Biochemist: The target is a GPW/gp25 family protein from Escherichia coli: MTQQYSGFNAATGNWLTDLAHLRQSVADILTTPVGTRLMRRDYGSEIPELLDAPMSPVILRLKIISAACQALAQWEPRLTLKGIDVTMQAGRAALTISGYTRGHQTTTFTIIINPRGTA

The starting minibinder is: MNKDEFYKNIEEKKEKLEKKMKEYIKLLLKDLDKDKLDELSPEDKKEVAEIYWRIIKFFEKIKKN

The predicted pose of the binder on its target:
């Protein structure tokens, strides 16, 4: 496994690693059902639970976007969202997240979230 | 709540939020335009209002921290 720099930062050489840690943090927050961490039960998002509940597609999409905004605002303050696109795939949610960091670096990446309780 | 009151209440709460919070409310409003709101059942309209109210209250709460 090899880390590669694809950009240049005159102040530090760490921006690619910082962005990778940000993406991993976002993925961990959105895929962790609230109530599953023993020492931080409010950590995570409601999205896995939402995917397990019957509701209309319009309401589900709005709840997913709202839950992502709330979870990331609470647990990942380094990222400011500019857009979320939600696509449903066989009961899973594919979230394409775009936004920027405090250093004005932009990023776009996709997170797959499974319903709570799936193996 | 009728559609005009729904949008007016949202806009008033939005004005009290910080810039980041305003941007996130915009993401939700972008996803649901006025014409789609009118096509929803009364139950779904109530759910939409609760979704927006909940996120506004959430941002007001964390803003005080």
């Amino acid at each position: 496994m090899t880390q590669q720099y694809s950009g240049f930062n005159a102040a530090t050489g760490n921006w690619l690693t910082d962005l990778a840690h940000l993406r991993q943090s976002v993925a961990d927050i959105l895929t962790t059902p609230v109530g599953t961490r023993l020492m931080r039960r409010d950590y995570g998002s409601e999205i896995p639970e939402l995917l397990d509940a019957p509701m209309s597609p319009v309401i589900l999409r709005l709840k997913i976007i709202s839950a992502a905004c709330q979870a990331l605002a609470q647990w990942e303050p380094r990222l400011t969202l500019k857009g979320i696109d939600v696509t449903m795939q066989a009961g899973r949610a594919a979230l394409t997240i775009s936004g920027y960091t405090r250093g004005h670096q932009t990023t776009t990446f996709t997170i797959i979230i499974n319903p709570r309780g799936t193996a | 709540m009728n559609k005009d009151e729904f949008y007016k209440n949202i806009e008033e709460k939005k004005e009290k939020l910080e810039k980041k919070m305003k941007e996130y409310i915009k993401l939700l409003l972008k996803d649901l335009d006025k014409d789609k709101l009118d096509e929803l059942s009364p139950e779904d309209k109530k759910e939409v209002a609760e979704i927006y109210w909940r996120i506004i209250k959430f941002f007001e709460k964390i803003k005080k921290n």

Structural biologist: All structures and binding outcomes here are computed predictions, not measurements.

Biochemist: Take L27I+L28I+K57R. In the binder's first helix, L27 touches target L81, and L28 touches target I65 and S66; K57, in the second, has no steady contact. Is predicted binding up, down, or flat?

Structural biologist: Up, making this the incumbent. Both isoleucines keep the old contacts, with I27 adding target K82 and G83, and I28 adding target C69. R57 stays unengaged. The beta-branched side chains may fit this surface better, though no substitution is isolated.

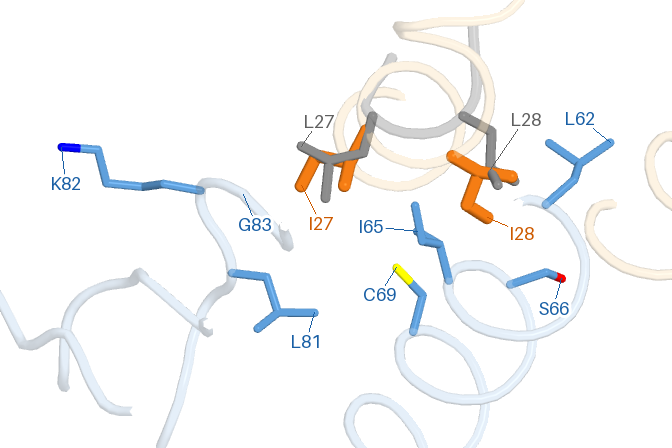
L27I+L28I near target I65, C69 and L81, with old side chains gray, new ones orange and target residues blue. The close-ups each come from a single predicted structure, whose polar contacts are dashed; the text follows the consensus of the predictions, so the two can differ.

Biochemist: In the second helix, V48 meets target L62, F58 target Q70 and Q74, and F59 target Q70. If I introduce V48P+F58L+F59I, does predicted binding go down?

Structural biologist: Yes, it drops. P48 keeps its contact, but L58 loses target Q74 and binder I59 has no steady partner. Smaller side chains probably cover the target helix less well, and proline may strain the binder's.

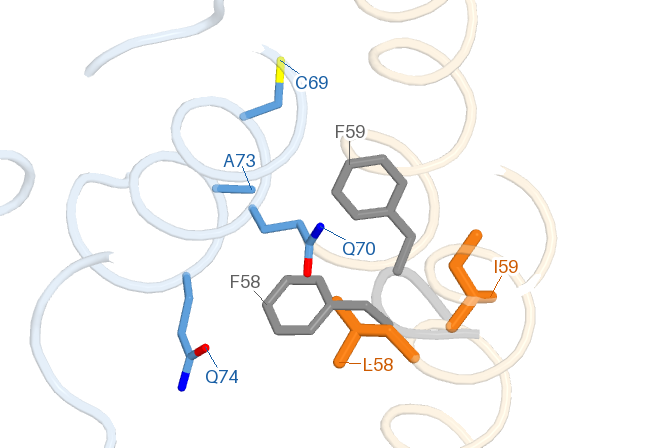
F58L+F59I near target Q70, A73 and Q74.

Biochemist: Binder Y24 touches target C69, A73 and L81, hydrogen-bonding to the L81 backbone. D31 salt-bridges target R61, and I62 touches target A73. Should Y24L+D31R+I62L bind more tightly than the incumbent?

Structural biologist: No; predicted binding is far weaker. L24 retains only target C69, and binder L62 grazes target Q74. R31 pairs with target D85 but sits near the positive R61. Repulsion and the lost hydrogen bond may both contribute.

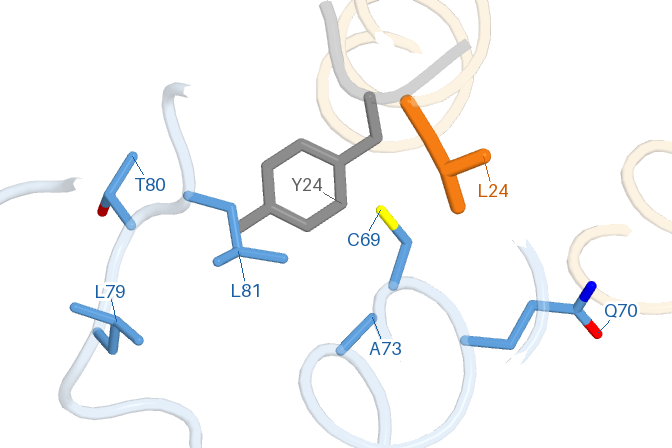
Y24L near target C69, A73 and L81.

Biochemist: Binder I27 lies against target L81 through G83, I28 against target I65, S66 and C69, and loop residue L40 against target V58. Is I27V+I28Y+L40F favourable or unfavourable?

Structural biologist: Strongly unfavourable in the prediction, with no reliable bound arrangement. Tyrosine may be too bulky at 28, but there are no trustworthy contacts to check.

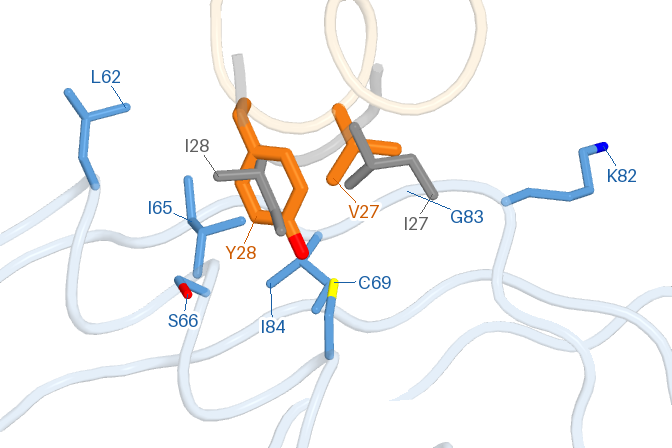
I27V+I28Y near target I65, C69 and K82.

Biochemist: Binder I28 rests on that same target helix, V48 on target L62, and I51 on target L62 and K63. Predict the consequence of I28H+V48P+I51T for engagement.

Structural biologist: Probably much weaker engagement; the binder cannot be placed confidently. A polar ring on a largely nonpolar patch and a proline within a helix are both plausible causes.

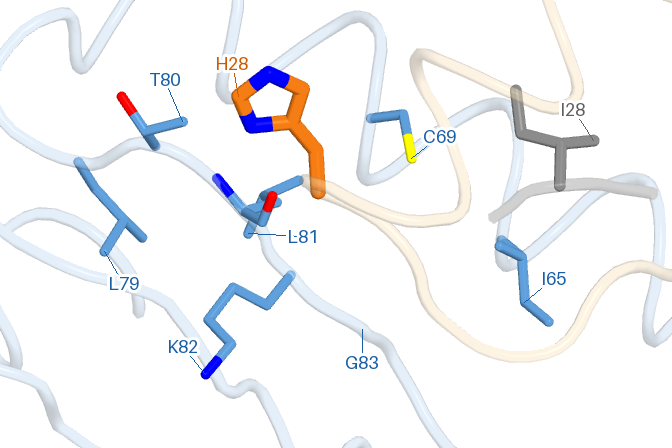
I28H, laid onto the incumbent's pose, near target I65, C69 and L81.

Biochemist: Binder I27 contacts the target strand at L81, while L29 only brushes target L62, and I55 target S66 and Q70. Is I27V+L29M+I55L predicted to bind more strongly?

Structural biologist: No, it appears to bind far more weakly. Yet V27 adds target C69 and I84, and L55 settles against target Q70, while M29 has no steady partner. Binder D44 loses a hydrogen bond to target S56, but the contacts hardly explain so large a drop.

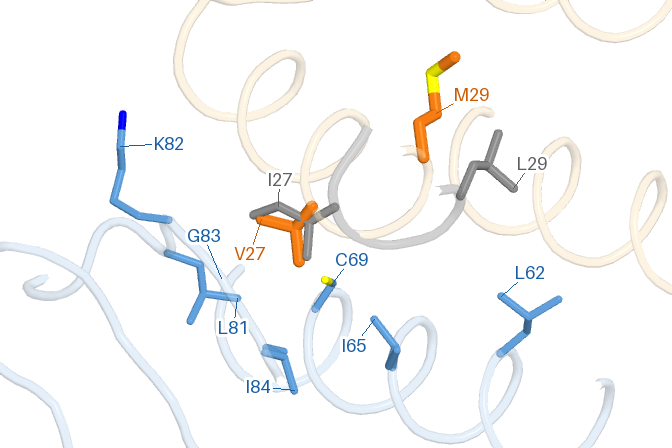
I27V+L29M near target L62, L81 and I84.

Biochemist: Binder D31 pairs with target R61, I51 touches target L62 and K63, and I62 touches target A73. With D31S+I51T+I62L, is predicted binding up, down, or flat?

Structural biologist: Up, and all three carry forward. S31 replaces the salt bridge with a backbone hydrogen bond to target R61, T51 keeps target L62, and binder L62 spans target A73 and Q74. Binder F59 also gains target A73, so improved packing there may contribute.

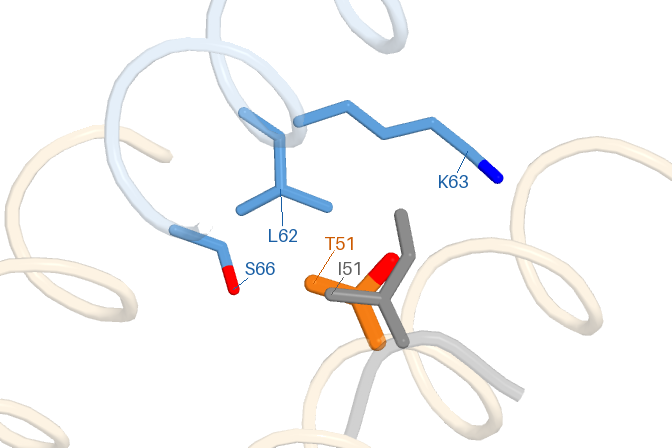
I51T near target L62, K63 and S66.

Biochemist: Binder K20 and Y24 hydrogen-bond to the backbone of target L79 and L81, respectively; D44 bonds to target S56 and touches I59. If I introduce K20F+Y24M+D44S, does predicted binding go down?

Structural biologist: Yes, sharply. F20 touches target A73 and T80, M24 target C69 and L81, and S44 target I59, but those hydrogen bonds vanish. Packing alone seems a poor replacement along a strand with available backbone groups.

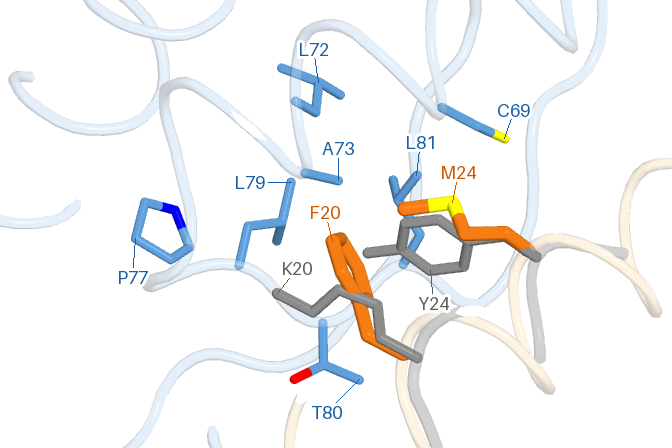
K20F+Y24M near target L79, T80 and L81.

Biochemist: Binder I28 now touches target L62, I65, S66 and C69; S31 bonds to target R61, and V48 meets target L62. Should I28D+S31G+V48L bind more tightly than the incumbent?

Structural biologist: No; predicted binding is much weaker, and no convincing complex emerges. Burying aspartate's charge is probably costly, and glycine may loosen the first helix.

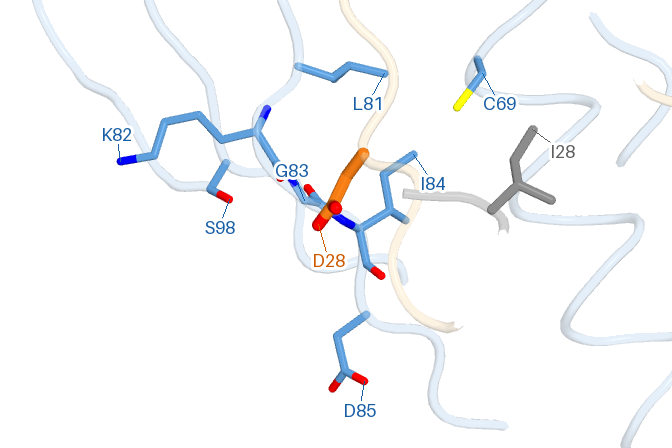
I28D, laid onto the incumbent's pose, near target C69, L81 and I84.

Biochemist: Binder K30 and A49 have no steady target partners, while R54 salt-bridges target E46. Is K30R+A49R+R54G favourable or unfavourable?

Structural biologist: Favourable in the prediction, so this design becomes the incumbent. R30 hydrogen-bonds to the backbone of target K82, while R49 and G54 make no steady contact. The added bond to the strand may outweigh the lost salt bridge, though the three effects cannot be separated.

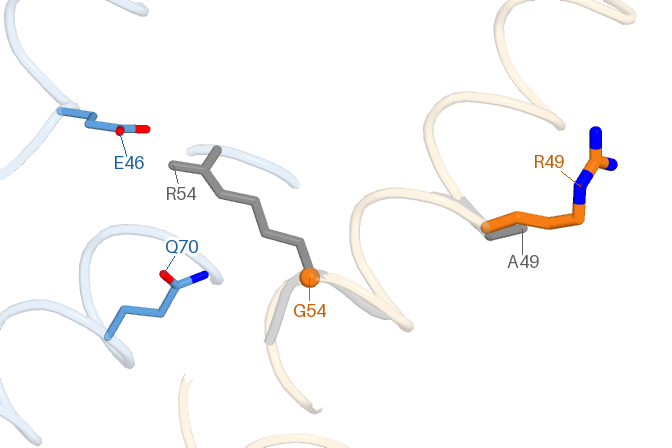
A49R+R54G with target E46 and Q70.

Biochemist: Binder E11, K36 and Y52, in the first helix, loop and second helix, all lack steady target contacts. Predict the consequence of E11L+K36D+Y52M.

Structural biologist: Probably weaker engagement. Of the new residues, only M52 even brushes the target, at L62, and binder F59 loses target A73. The contacts explain little; the binder's own fold may be affected.

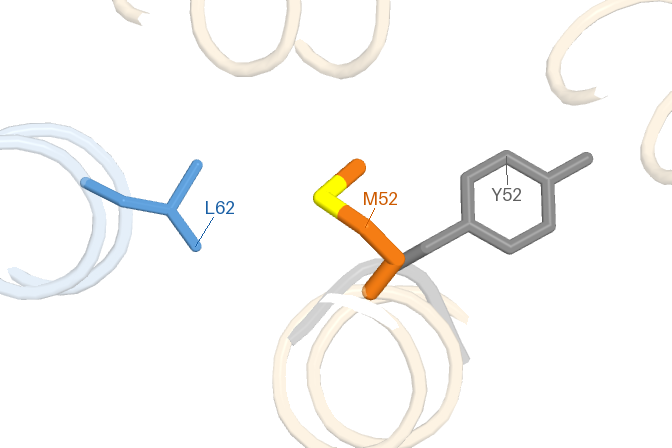
Y52M near target L62.

Biochemist: In the binder's loop, L32 touches target L62 and L40 grazes target V58; farther along, F58 covers target Q70 and Q74. Is L32I+L40N+F58Y predicted to bind more strongly?

Structural biologist: No, it appears comparable, so the incumbent stays. I32 keeps its contact, N40 disengages, and Y58 adds a hydrogen bond to target Q74. Binder S31 and D44 lose their hydrogen bonds, so gains and losses may cancel.

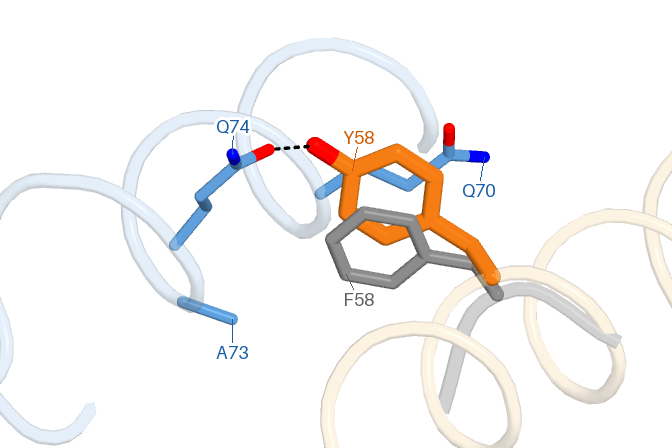
F58Y near target Q70, A73 and Q74.

Biochemist: Binder E11 and M21 currently lack steady contacts, and L32 rests on target L62. Up, down, or flat: how should E11L+M21H+L32V affect binding?

Structural biologist: Down, as modelled. L11 stays unengaged, H21 skims target A73, and V32 touches target V58 and L62. Binder I28 loses target L62 and I55 loses target Q70, suggesting a less snug fit without identifying the cause.

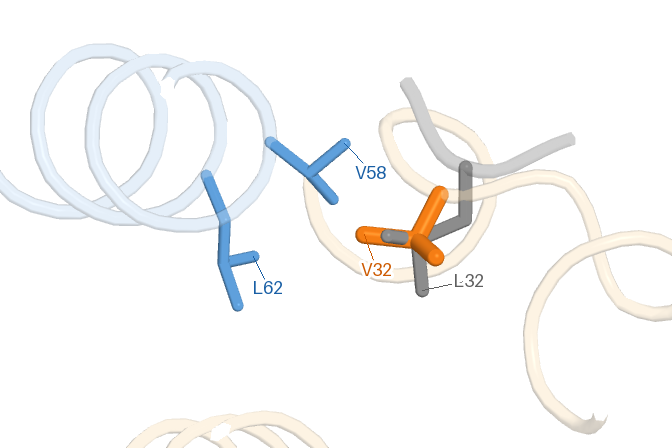
L32V near target V58 and L62.

Biochemist: Binder T51 touches target L62 and now hydrogen-bonds to target K63; I55 meets target Q70, and F58 target Q70 and Q74. If I introduce T51N+I55Y+F58N, does predicted binding go down?

Structural biologist: Yes, steeply. N51 bonds to target S66 instead, Y55 stays on target Q70, and N58 bonds to that glutamine but loses target Q74. Binder I28 also loses target L62 and I65. The new polar contacts probably cannot repay the lost packing.

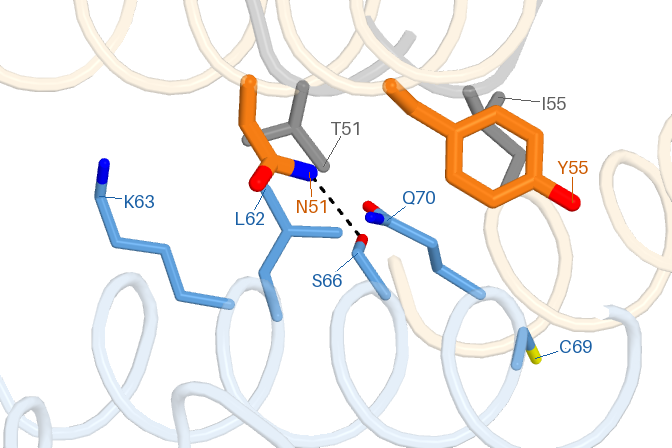
T51N+I55Y near target K63, S66 and Q70.

Biochemist: Binder E23 has no steady partner, E47 touches target I59 and salt-bridges target K63, and F59 meets target A73. Should E23M+E47D+F59Y bind more tightly than the incumbent?

Structural biologist: No; predicted binding is far weaker. D47 keeps the same partners, M23 grazes target T80 and L81, and Y59 disengages. Binder I28 and D44 lose contacts too. Perhaps the shorter acid or added hydroxyl shifts the binder.

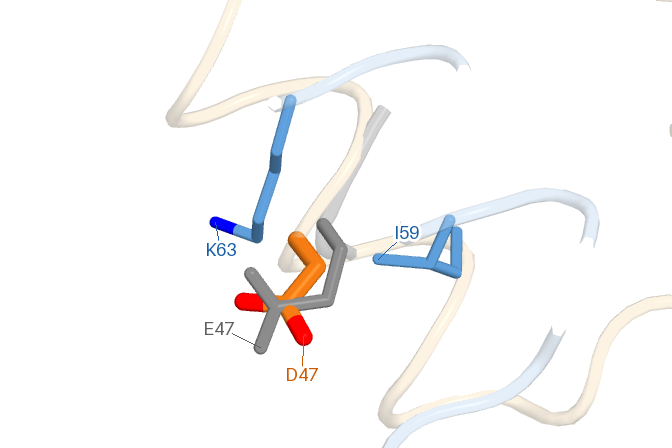
E47D near target I59 and K63.

Biochemist: Binder Y24 bonds to the target L81 backbone, E47 pairs with target K63, and I55 touches target Q70. Is Y24F+E47V+I55M favourable or unfavourable?

Structural biologist: Predicted to be very unfavourable. F24 still packs but lacks the bonding hydroxyl, V47 keeps only target I59, and M55 adds target S66. Losing the hydrogen bond and salt bridge probably matters, as may the reduced packing of binder I28.

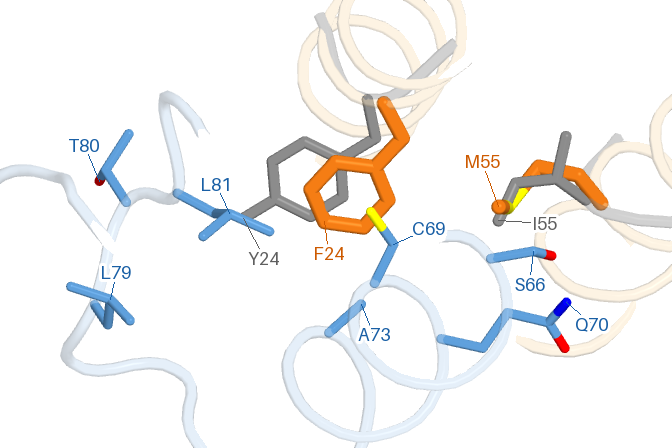
Y24F+I55M near target S66, Q70 and L81.

Biochemist: Binder L32 touches target L62, while I55 and F58 share target Q70. Predict the consequence of L32D+I55P+F58Y.

Structural biologist: Probably much weaker engagement, with no dependable placement on the target. F58Y appears in an earlier neutral design, so suspicion falls on the charge beside a leucine and the helix-breaking proline.

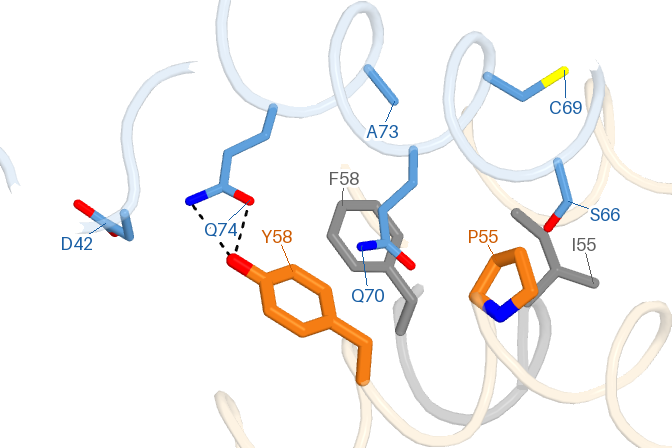
I55P+F58Y near target S66, Q70 and Q74.

Biochemist: Binder E23 is unengaged, L32 meets target L62, and L40 skims target V58. Is E23L+L32D+L40Y predicted to bind more strongly?

Structural biologist: No, it appears to bind far more weakly, again without a credible complex. Both designs containing L32D fare this way, suggesting that this site prefers a nonpolar side chain, though neither isolates it.

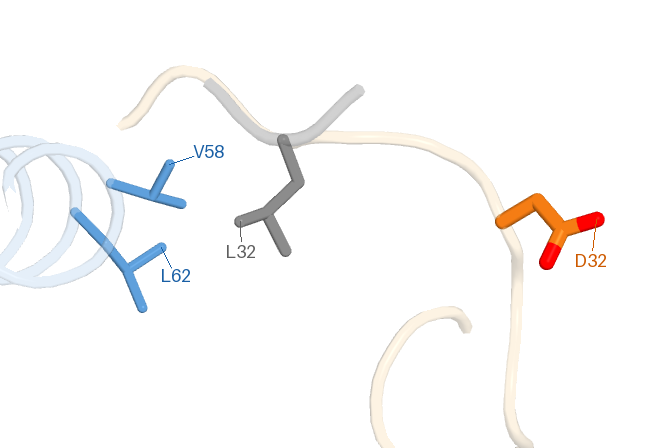
L32D, laid onto the incumbent's pose, near target V58 and L62.

Biochemist: Which design is best overall?

Structural biologist: The one combining L27I+L28I+K57R, D31S+I51T+I62L and K30R+A49R+R54G. It is predicted to bind far better than the start, with a confidently modelled interface: MNKDEFYKNIEEKKEKLEKKMKEYIKIILRSLDKDKLDELSPEDKKEVRETYWGIIRFFEKLKKN

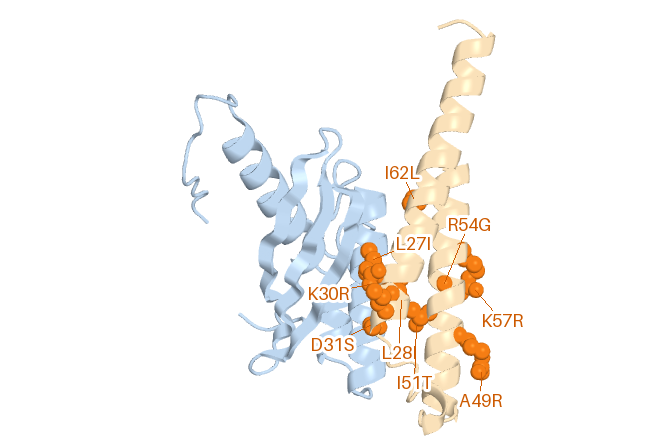
The final complex, with the target pale blue, the binder pale orange and side chains that differ from the start as orange spheres.

Biochemist: So what does this target want from a binder?

Structural biologist: The predictions favour hydrogen-bond donors along the target strand: binder K20, Y24 and R30 reach the backbone of target L79, L81 and K82, with binder I27 packed alongside. They also favour compact nonpolar side chains, binder I28, L32 and V48, around target L62, and hydrophobic cover from binder I55, F58, F59 and L62 over target Q70, A73 and Q74. Polar partners complete the interface: binder E47 and T51 for target K63, D44 for target S56, and S31 for target R61.

They disfavour designs that remove the hydroxyl at binder 24, put a ring or charge at 28, place aspartate at 32, shrink the aromatic at 58, or introduce proline into the second helix. Because the substitutions come in groups, each of these preferences remains an inference.